Designing a minibinder against a Chloroflexota ferric uptake regulator

The binder covered a patch of helices and adjoining loops on a Fur family ferric uptake regulator from Chloroflexota, a surface mixing basic, small polar and aromatic side chains. All structures and binding effects here were computed and would need confirming by experiment.

Target sequence: MSSNLKQRLNRRGIRPTIQRIKVLEYLFHSQTHPTVDEIFTDLSQEIPTISKATIYNTLHRFIDAGIVRKIPSDTDAQHYEIVIKDHGHFKCLACGKIFDFAIDYDHLEVDGLEGFIIEKKDVCYSGICPGCQLNSLQN

The starting 65-residue minibinder, which faced the target with helices 1 and 3, was the first baseline: GENEEFYNDDDLDYFLERFFYLARLGSPAAKRAARRIYRLIRRVYGKRKEFWAIFRAEAREALAR

Structure prediction before any mutation:
Amino acid sequence: MSSNLKQRLNRRGIRPTIQRIKVLEYLFHSQTHPTVDEIFTDLSQEIPTISKATIYNTLHRFIDAGIVRKIPSDTDAQHYEIVIKDHGHFKCLACGKIFDFAIDYDHLEVDGLEGFIIEKKDVCYSGICPGCQLNSLQN
Amino acid sequence: GENEEFYNDDDLDYFLERFFYLARLGSPAAKRAARRIYRLIRRVYGKRKEFWAIFRAEAREALAR
């Protein structure tokens, strides 16, 4: 696990400090798409010297290296994820959770972009997740 | 800057770790050392607006105890 993450950082020219490895490990095992504050809350229990400033800079170093990306969404707080090939995101406006879903970007049909050079494709939906729909119907 | 060698992210991470270590120790000597590091970070990296906003708020909290 950590040797895999260490190798991943080394391959991208990032020195694999303990804090950088822990941030990457957190993202790799997360079932959510965390913010800086969420990462800080969980990692500060393990690494007393970690700071939000360090987490912010680590995430952005990872973004520059293509390991992590910002999730394209509204903007209450910035959410991050490890780059995973061929998926989209759904943000629940009620609970704020972000869900992954599979999508084949190579076979998306889009009218109106004939002749354009497309450098980036992102699919993001917003709405109400199934859990929040049950709560809304009961209230 | 002219003689500022602290423009890369490896240096910044080091200064952040030292700053928060010293600030959280909390002794007067540690806080004086942390304040010197704070001023260095401000001088060299303070133009990074999003970073600076996060760091300044967090640093003030850490120094205040």
């Amino acid at each position: 696990m950590s040797s895999n993450l260490k190798q991943r950082l080394n391959r991208r020219g990032i020195r694999p400090t303990i804090q950088r490895i822990k941030v990457l490990e957190y993202l790799f095992h997360s079932q959510t798409h965390p913010t800086v504050d969420e990462i800080f809350t969980d990692l500060s229990q393990e690494i007393p010297t970690i700071s939000k400033a360090t987490i912010y800079n680590t995430l952005h170093r990872f973004i520059d290296a293509g390991i992590v990306r910002k999730i394209p969404s509204d903007t209450d707080a910035q959410h991050y994820e490890i780059v995973i090939k061929d998926h989209g995101h759904f943000k629940c406006l009620a609970c704020g959770k972000i869900f992954d879903f599979a999508i084949d970007y190579d076979h998306l049909e889009v009218d109106g972009l004939e002749g354009f050079i497309i450098e980036k494709k992102d699919v993001c939906y917003s709405g109400i997740c199934p859990g929040c729909q049950l709560n809304s119907l009961q209230n | 800057g002219e003689n500022e060698e602290f423009y890369n992210d490896d240096d910044l991470d080091y200064f952040l770790e030292r700053f928060f270590y010293l600030a959280r120790l909390g002794s007067p000597a540690a806080k004086r050392a942390a304040r010197r590091i704070y001023r260095l970070i401000r001088r060299v990296y303070g133009k990074r607006k999003e970073f600076w906003a996060i760091f300044r708020a967090e640093a003030r909290e850490a120094l205040a105890r």

The first mutant combined D9→V and Y21→W in binder helix 1 with E58→D in helix 3. D9 had grazed target R20 and R61, Y21 had no steady partner, and E58 had lain against target S51 and K52, hydrogen bonding to the K52 and A53 backbone. Predicted affinity fell far below the baseline. No reliable pose emerged; the shorter aspartate may have fallen short of that backbone.

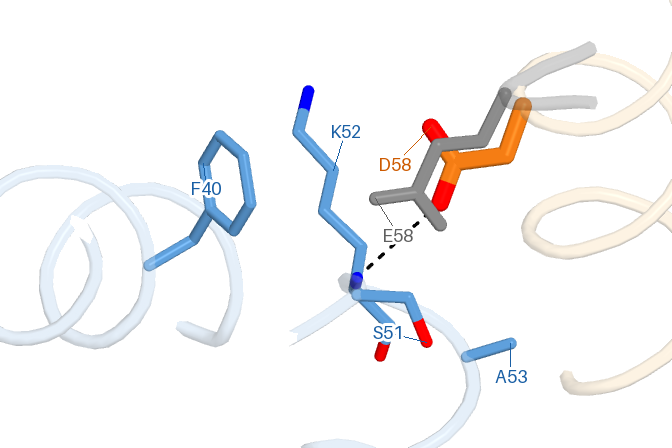
Binder E58→D near target S51, K52 and A53, with the old side chain gray, the new one orange and target residues blue. Dashes in these pictures mark polar contacts in a single prediction; the discussion ignores those that don't recur across predictions.

The next mutant carried D9→E, L16→F and E58→T, where L16, in helix 1, had rested on target A53 and T54. The model expected greatly diminished binding. It could not place the binder with confidence, perhaps because phenylalanine crowded those small residues or threonine lacked glutamate's reach.

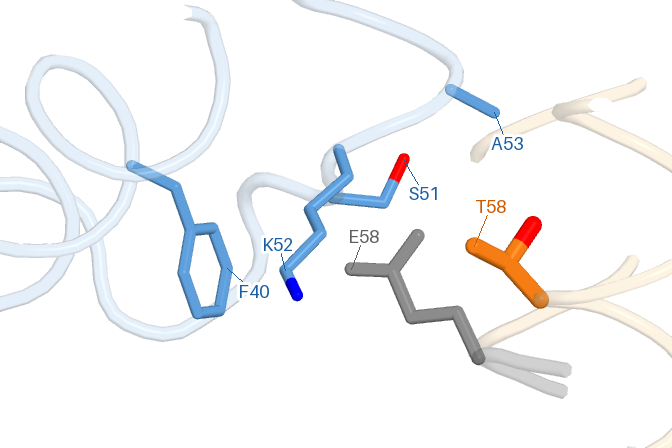
Binder E58→T near target S51, K52 and A53.

E58→D was then paired with F55→V, at a helix 3 ring that had touched target A53. The pair appeared highly detrimental to predicted binding. The pose was uncertain, and shortening both side chains plausibly left this part of the target poorly covered.

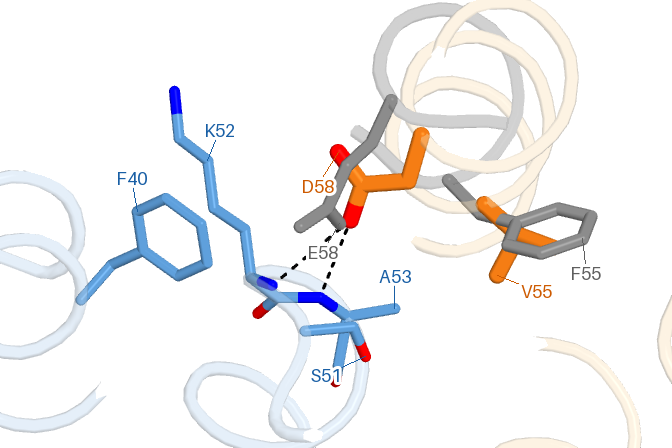
Binder E58→D and F55→V near target S51, K52 and A53.

L16→S and F51→S changed two residues bordering target A53; F51, in helix 3, had also met target Y56. This mutant looked like a much worse binder in the model. It found no dependable pose, probably because serines offered little nonpolar surface to bury.

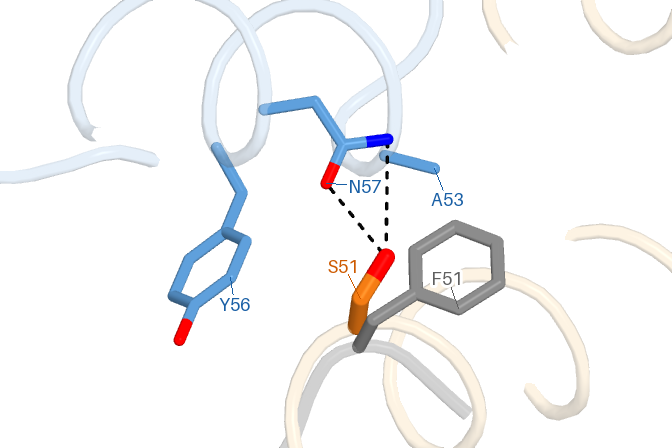
Binder F51→S near target A53, Y56 and N57.

E17→L replaced a helix 1 glutamate that had brushed target Q19, while F51→Y added a hydroxyl to the ring beside target A53 and Y56. The combination was strongly unfavorable for predicted binding. With no trustworthy pose, contacts could not explain why.

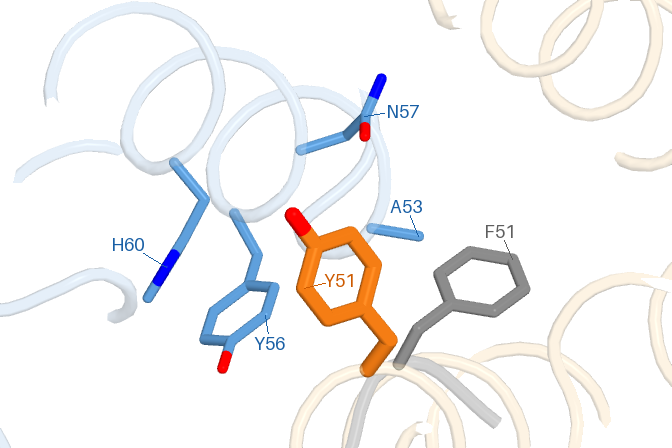
Binder F51→Y near target A53, Y56, N57 and H60.

Another mutant joined E17→R and F51→M with Y45→F, at a helix 2 position without steady target contact. Computed affinity was lowered. R17 met target Q19, F45 stayed uninvolved, and M51 kept target Y56 but not A53. Binder D10 gained contact with target R15, but the salt bridges from D10 to target R61 and from binder D13 to target R20 disappeared. Adding positive charge near those arginines may have contributed.

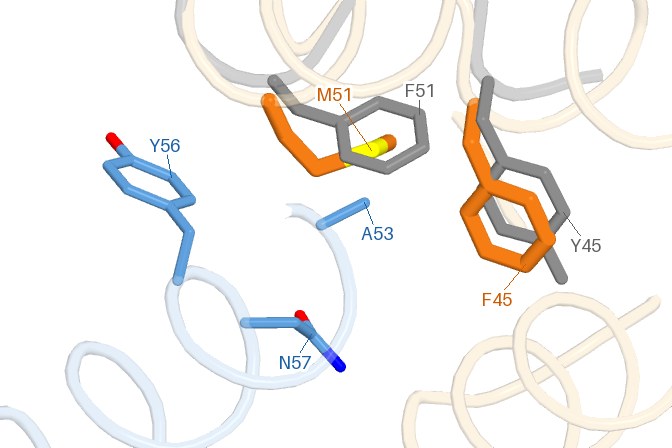
Binder F51→M and Y45→F, with target A53, Y56 and N57.

L16→Q and F20→L altered the helix 1 contacts with target A53 and T54 and with target S51, respectively. The model expected sharply reduced binding. No convincing pose formed, possibly because a polar amide suited the snug site at 16 poorly.

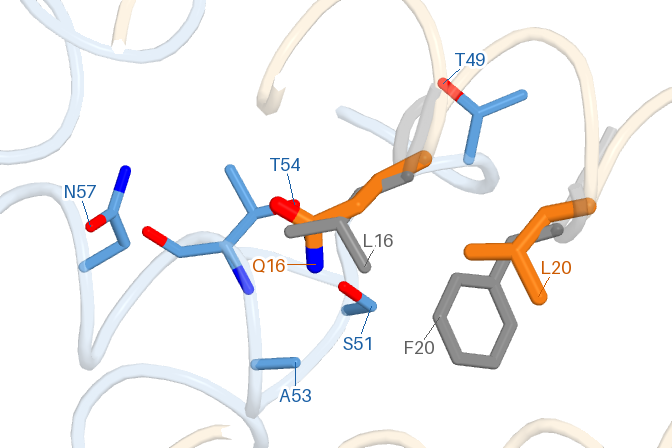
Binder L16→Q and F20→L near target T49, S51, A53 and T54.

F51→Y returned with R24→L, at a helix 1 arginine that had hydrogen bonded to the backbone of target P48. Together they appeared detrimental to modelled binding. L24 only skimmed target P48 and T49, and Y51 met target Y56 without A53, so two contacts may have been given up for little return.

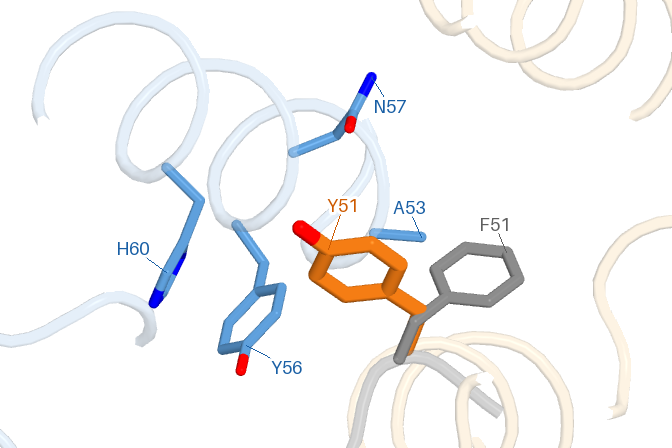
Binder F51→Y beside target A53, Y56, N57 and H60.

D13→E lengthened the helix 1 acid paired with target R20, and E58→W put a large ring beside target S51 and K52. The mutant looked like a far worse binder in the prediction. Its placement was unresolved; tryptophan could not have reproduced the carboxylate's hydrogen bonding, and E13 may have fitted poorly.

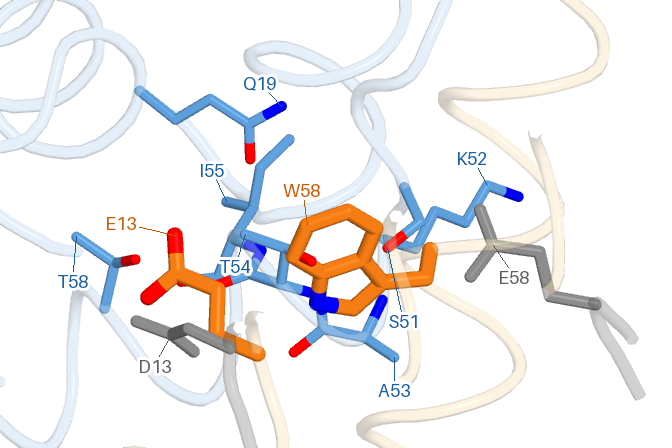
Binder E58→W and D13→E laid onto the earlier design's pose, near target Q19, S51, K52 and T54.

D10→F, D13→Y and E58→L replaced the helix 1 acids bridging to target R20 (and, for D10, R61), along with the glutamate at the target backbone. The set was very unfavorable for computed binding. No credible pose remained, consistent with losing charge complementarity to a basic surface.

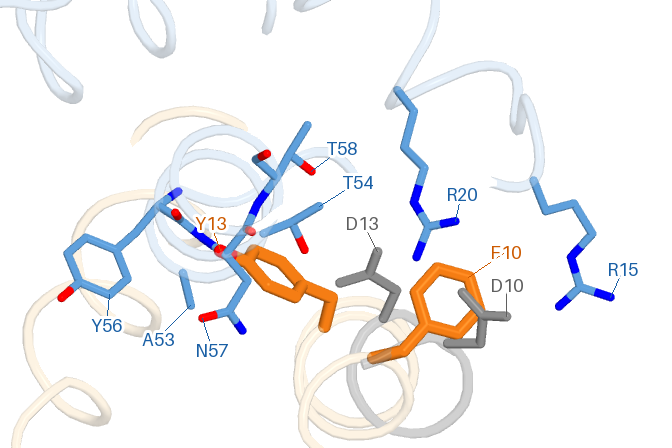
Binder D10→F and D13→Y laid onto the earlier design's pose, near target R15, R20, T54 and N57.

F20→Y, Y21→L and F51→M changed the ring on target S51, its unengaged neighbor and the ring on target A53 and Y56. Predicted affinity dropped below the baseline. Y20 kept target S51 and L21 reached target T49, but M51 touched only Y56, and losing A53 may have outweighed the gain.

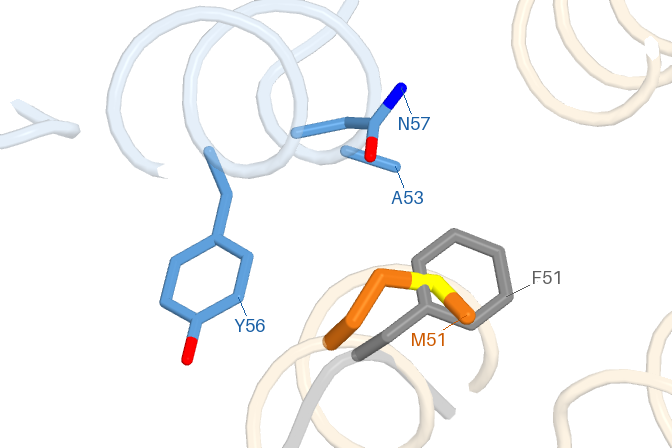
Binder F51→M near target A53, Y56 and N57.

F20→L, R24→M and F51→M came next, at the residues facing target S51, the P48 backbone, and A53 and Y56. The model expected improved binding, and this mutant became the baseline. L20 spanned target T49 and S51, M24 lay against P48, and M51 held both A53 and Y56. Binder D9 gained a salt bridge to target R61, D10 reached target R15 and D13 met target T54, although F55's contact and E58's hydrogen bond with target A53 were lost. Flexible nonpolar side chains may have let the helices settle better. Since F20→L and F51→M had each appeared in weaker mutants, their value probably depended on context.

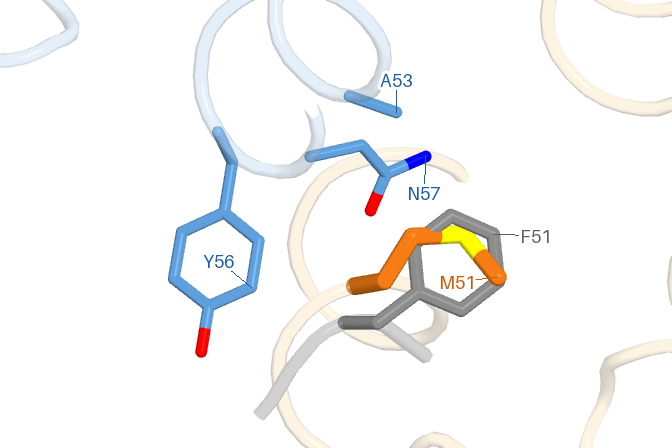
Binder F51→M beside target A53, Y56 and N57.

On that baseline, D13→M replaced the acid that paired with target R20 and hydrogen bonded to T54. With it came Y21→A, at a ring now grazing target T49, and R48→K, in a binder loop without steady contact. These appeared severely detrimental to predicted binding. M13 touched target T17, Q19, R20 and T54, while A21 and K48 merely brushed target T49 and N57, respectively. Broader contact apparently did not compensate for the lost polar bonds.

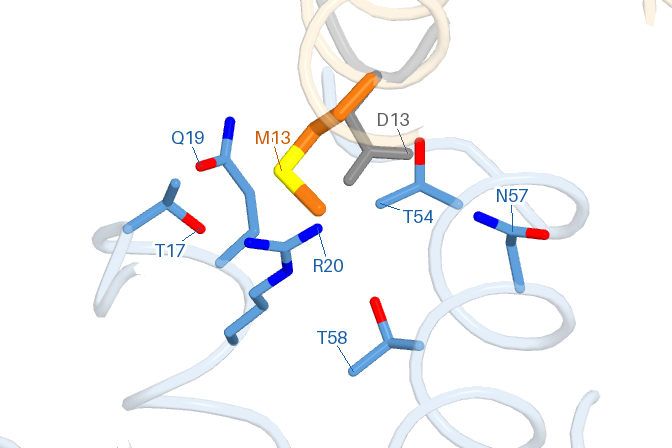
Binder D13→M among target T17, Q19, R20 and T54.

D9→S removed the acid paired with target R61, and E50→D shortened a helix 3 residue lying against target Y56. The mutant looked much weaker than the baseline in the model. D50 kept that contact and hydrogen bonded to Y56, but S9 hardly reached target R20 and R61, and binder L20 left target T49. The missing charge or a shift in seating could have been responsible.

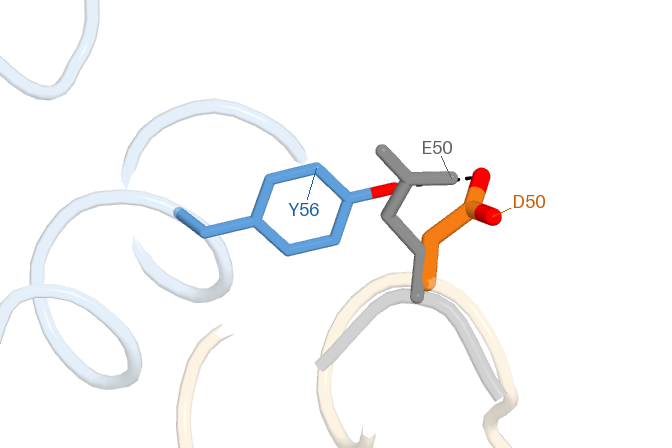
Binder E50→D beside target Y56.

Y21→L, E50→D and M51→Q changed the light contact with target T49 and two residues on target Y56, one of which, M51, had also covered A53. They were strongly unfavorable for predicted binding. The pose became unreliable, perhaps because glutamine made a nonpolar contact polar.

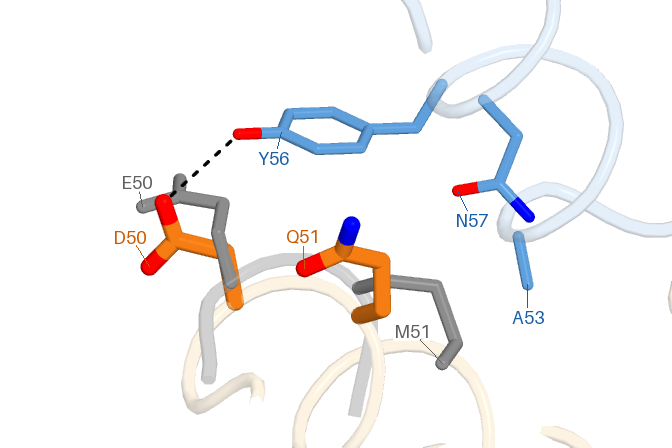
Binder M51→Q and E50→D near target A53, Y56 and N57.

D10→E lengthened the acid bridging to target R15 and R20, and L20→I moved the branch of the side chain on target T49 and S51. Predicted affinity rose, and both were carried into the baseline. E10 lay along target R20 and kept that salt bridge, leaving R15, while I20 retained both partners. A closer fit at either position was possible, but the contacts did not settle it.

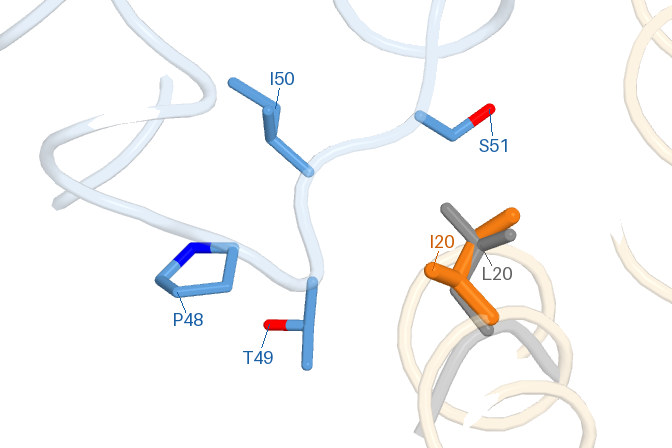
Binder L20→I near target P48, T49, I50 and S51.

L16→A, E17→F and I54→Y altered the leucine on target A53 and T54, the glutamate now hydrogen bonded to target T49, and a helix 3 residue against target K52 and Y56. The model expected greatly diminished binding. Y54 additionally reached target V36, and binder F55 and E58 regained their interactions with target A53. However, A16 scarcely met target S51 and T54, F17 touched T49 without a hydrogen bond, and binder I20 lost S51. A gap at position 16 may have loosened the interface.

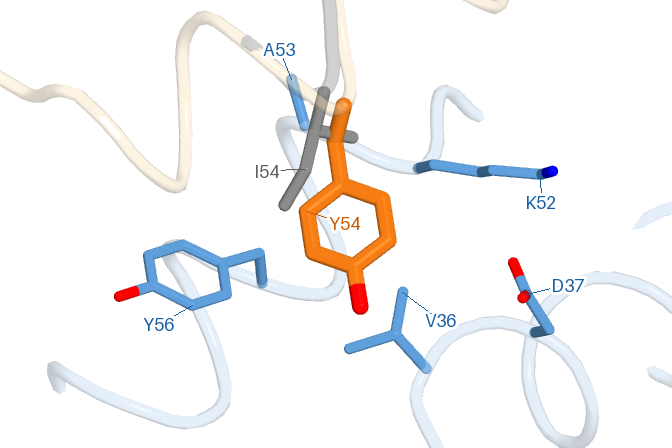
Binder I54→Y near target V36, K52, A53 and Y56.

The best design carried D10→E, F20→I, R24→M and F51→M, and was predicted to bind far better than the start, with a confidently modelled interface: GENEEFYNDEDLDYFLERFIYLAMLGSPAAKRAARRIYRLIRRVYGKRKEMWAIFRAEAREALAR

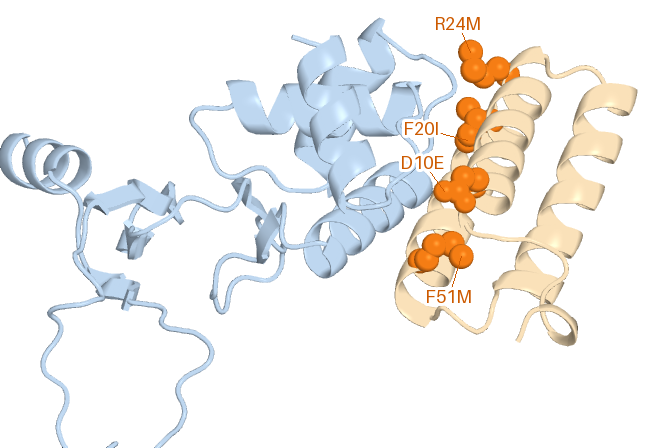
The final complex, with the target pale blue, the binder pale orange and side chains differing from the start as orange spheres.

No replacement was tested alone, so the preferences were inferred from combinations. The predictions favored acids at binder 10 and 13 facing target R20, with D13 also hydrogen bonding to T54. They favored medium-sized nonpolar side chains along the neighboring surface: L16 on target A53 and T54, I20 on T49 and S51, M24 on P48, M51 on A53 and Y56, and I54 on K52 and Y56. Binder Y21 also rested on target T49, and glutamates supplied hydrogen bonds, E17 to target T49, E50 to Y56, and E58 to S51 and the K52 backbone. Every mutant that replaced D13, L16 or E58, shortened E50, removed the acid at 9, or put serine or glutamine at 51 was predicted to bind far worse, making those the changes to avoid.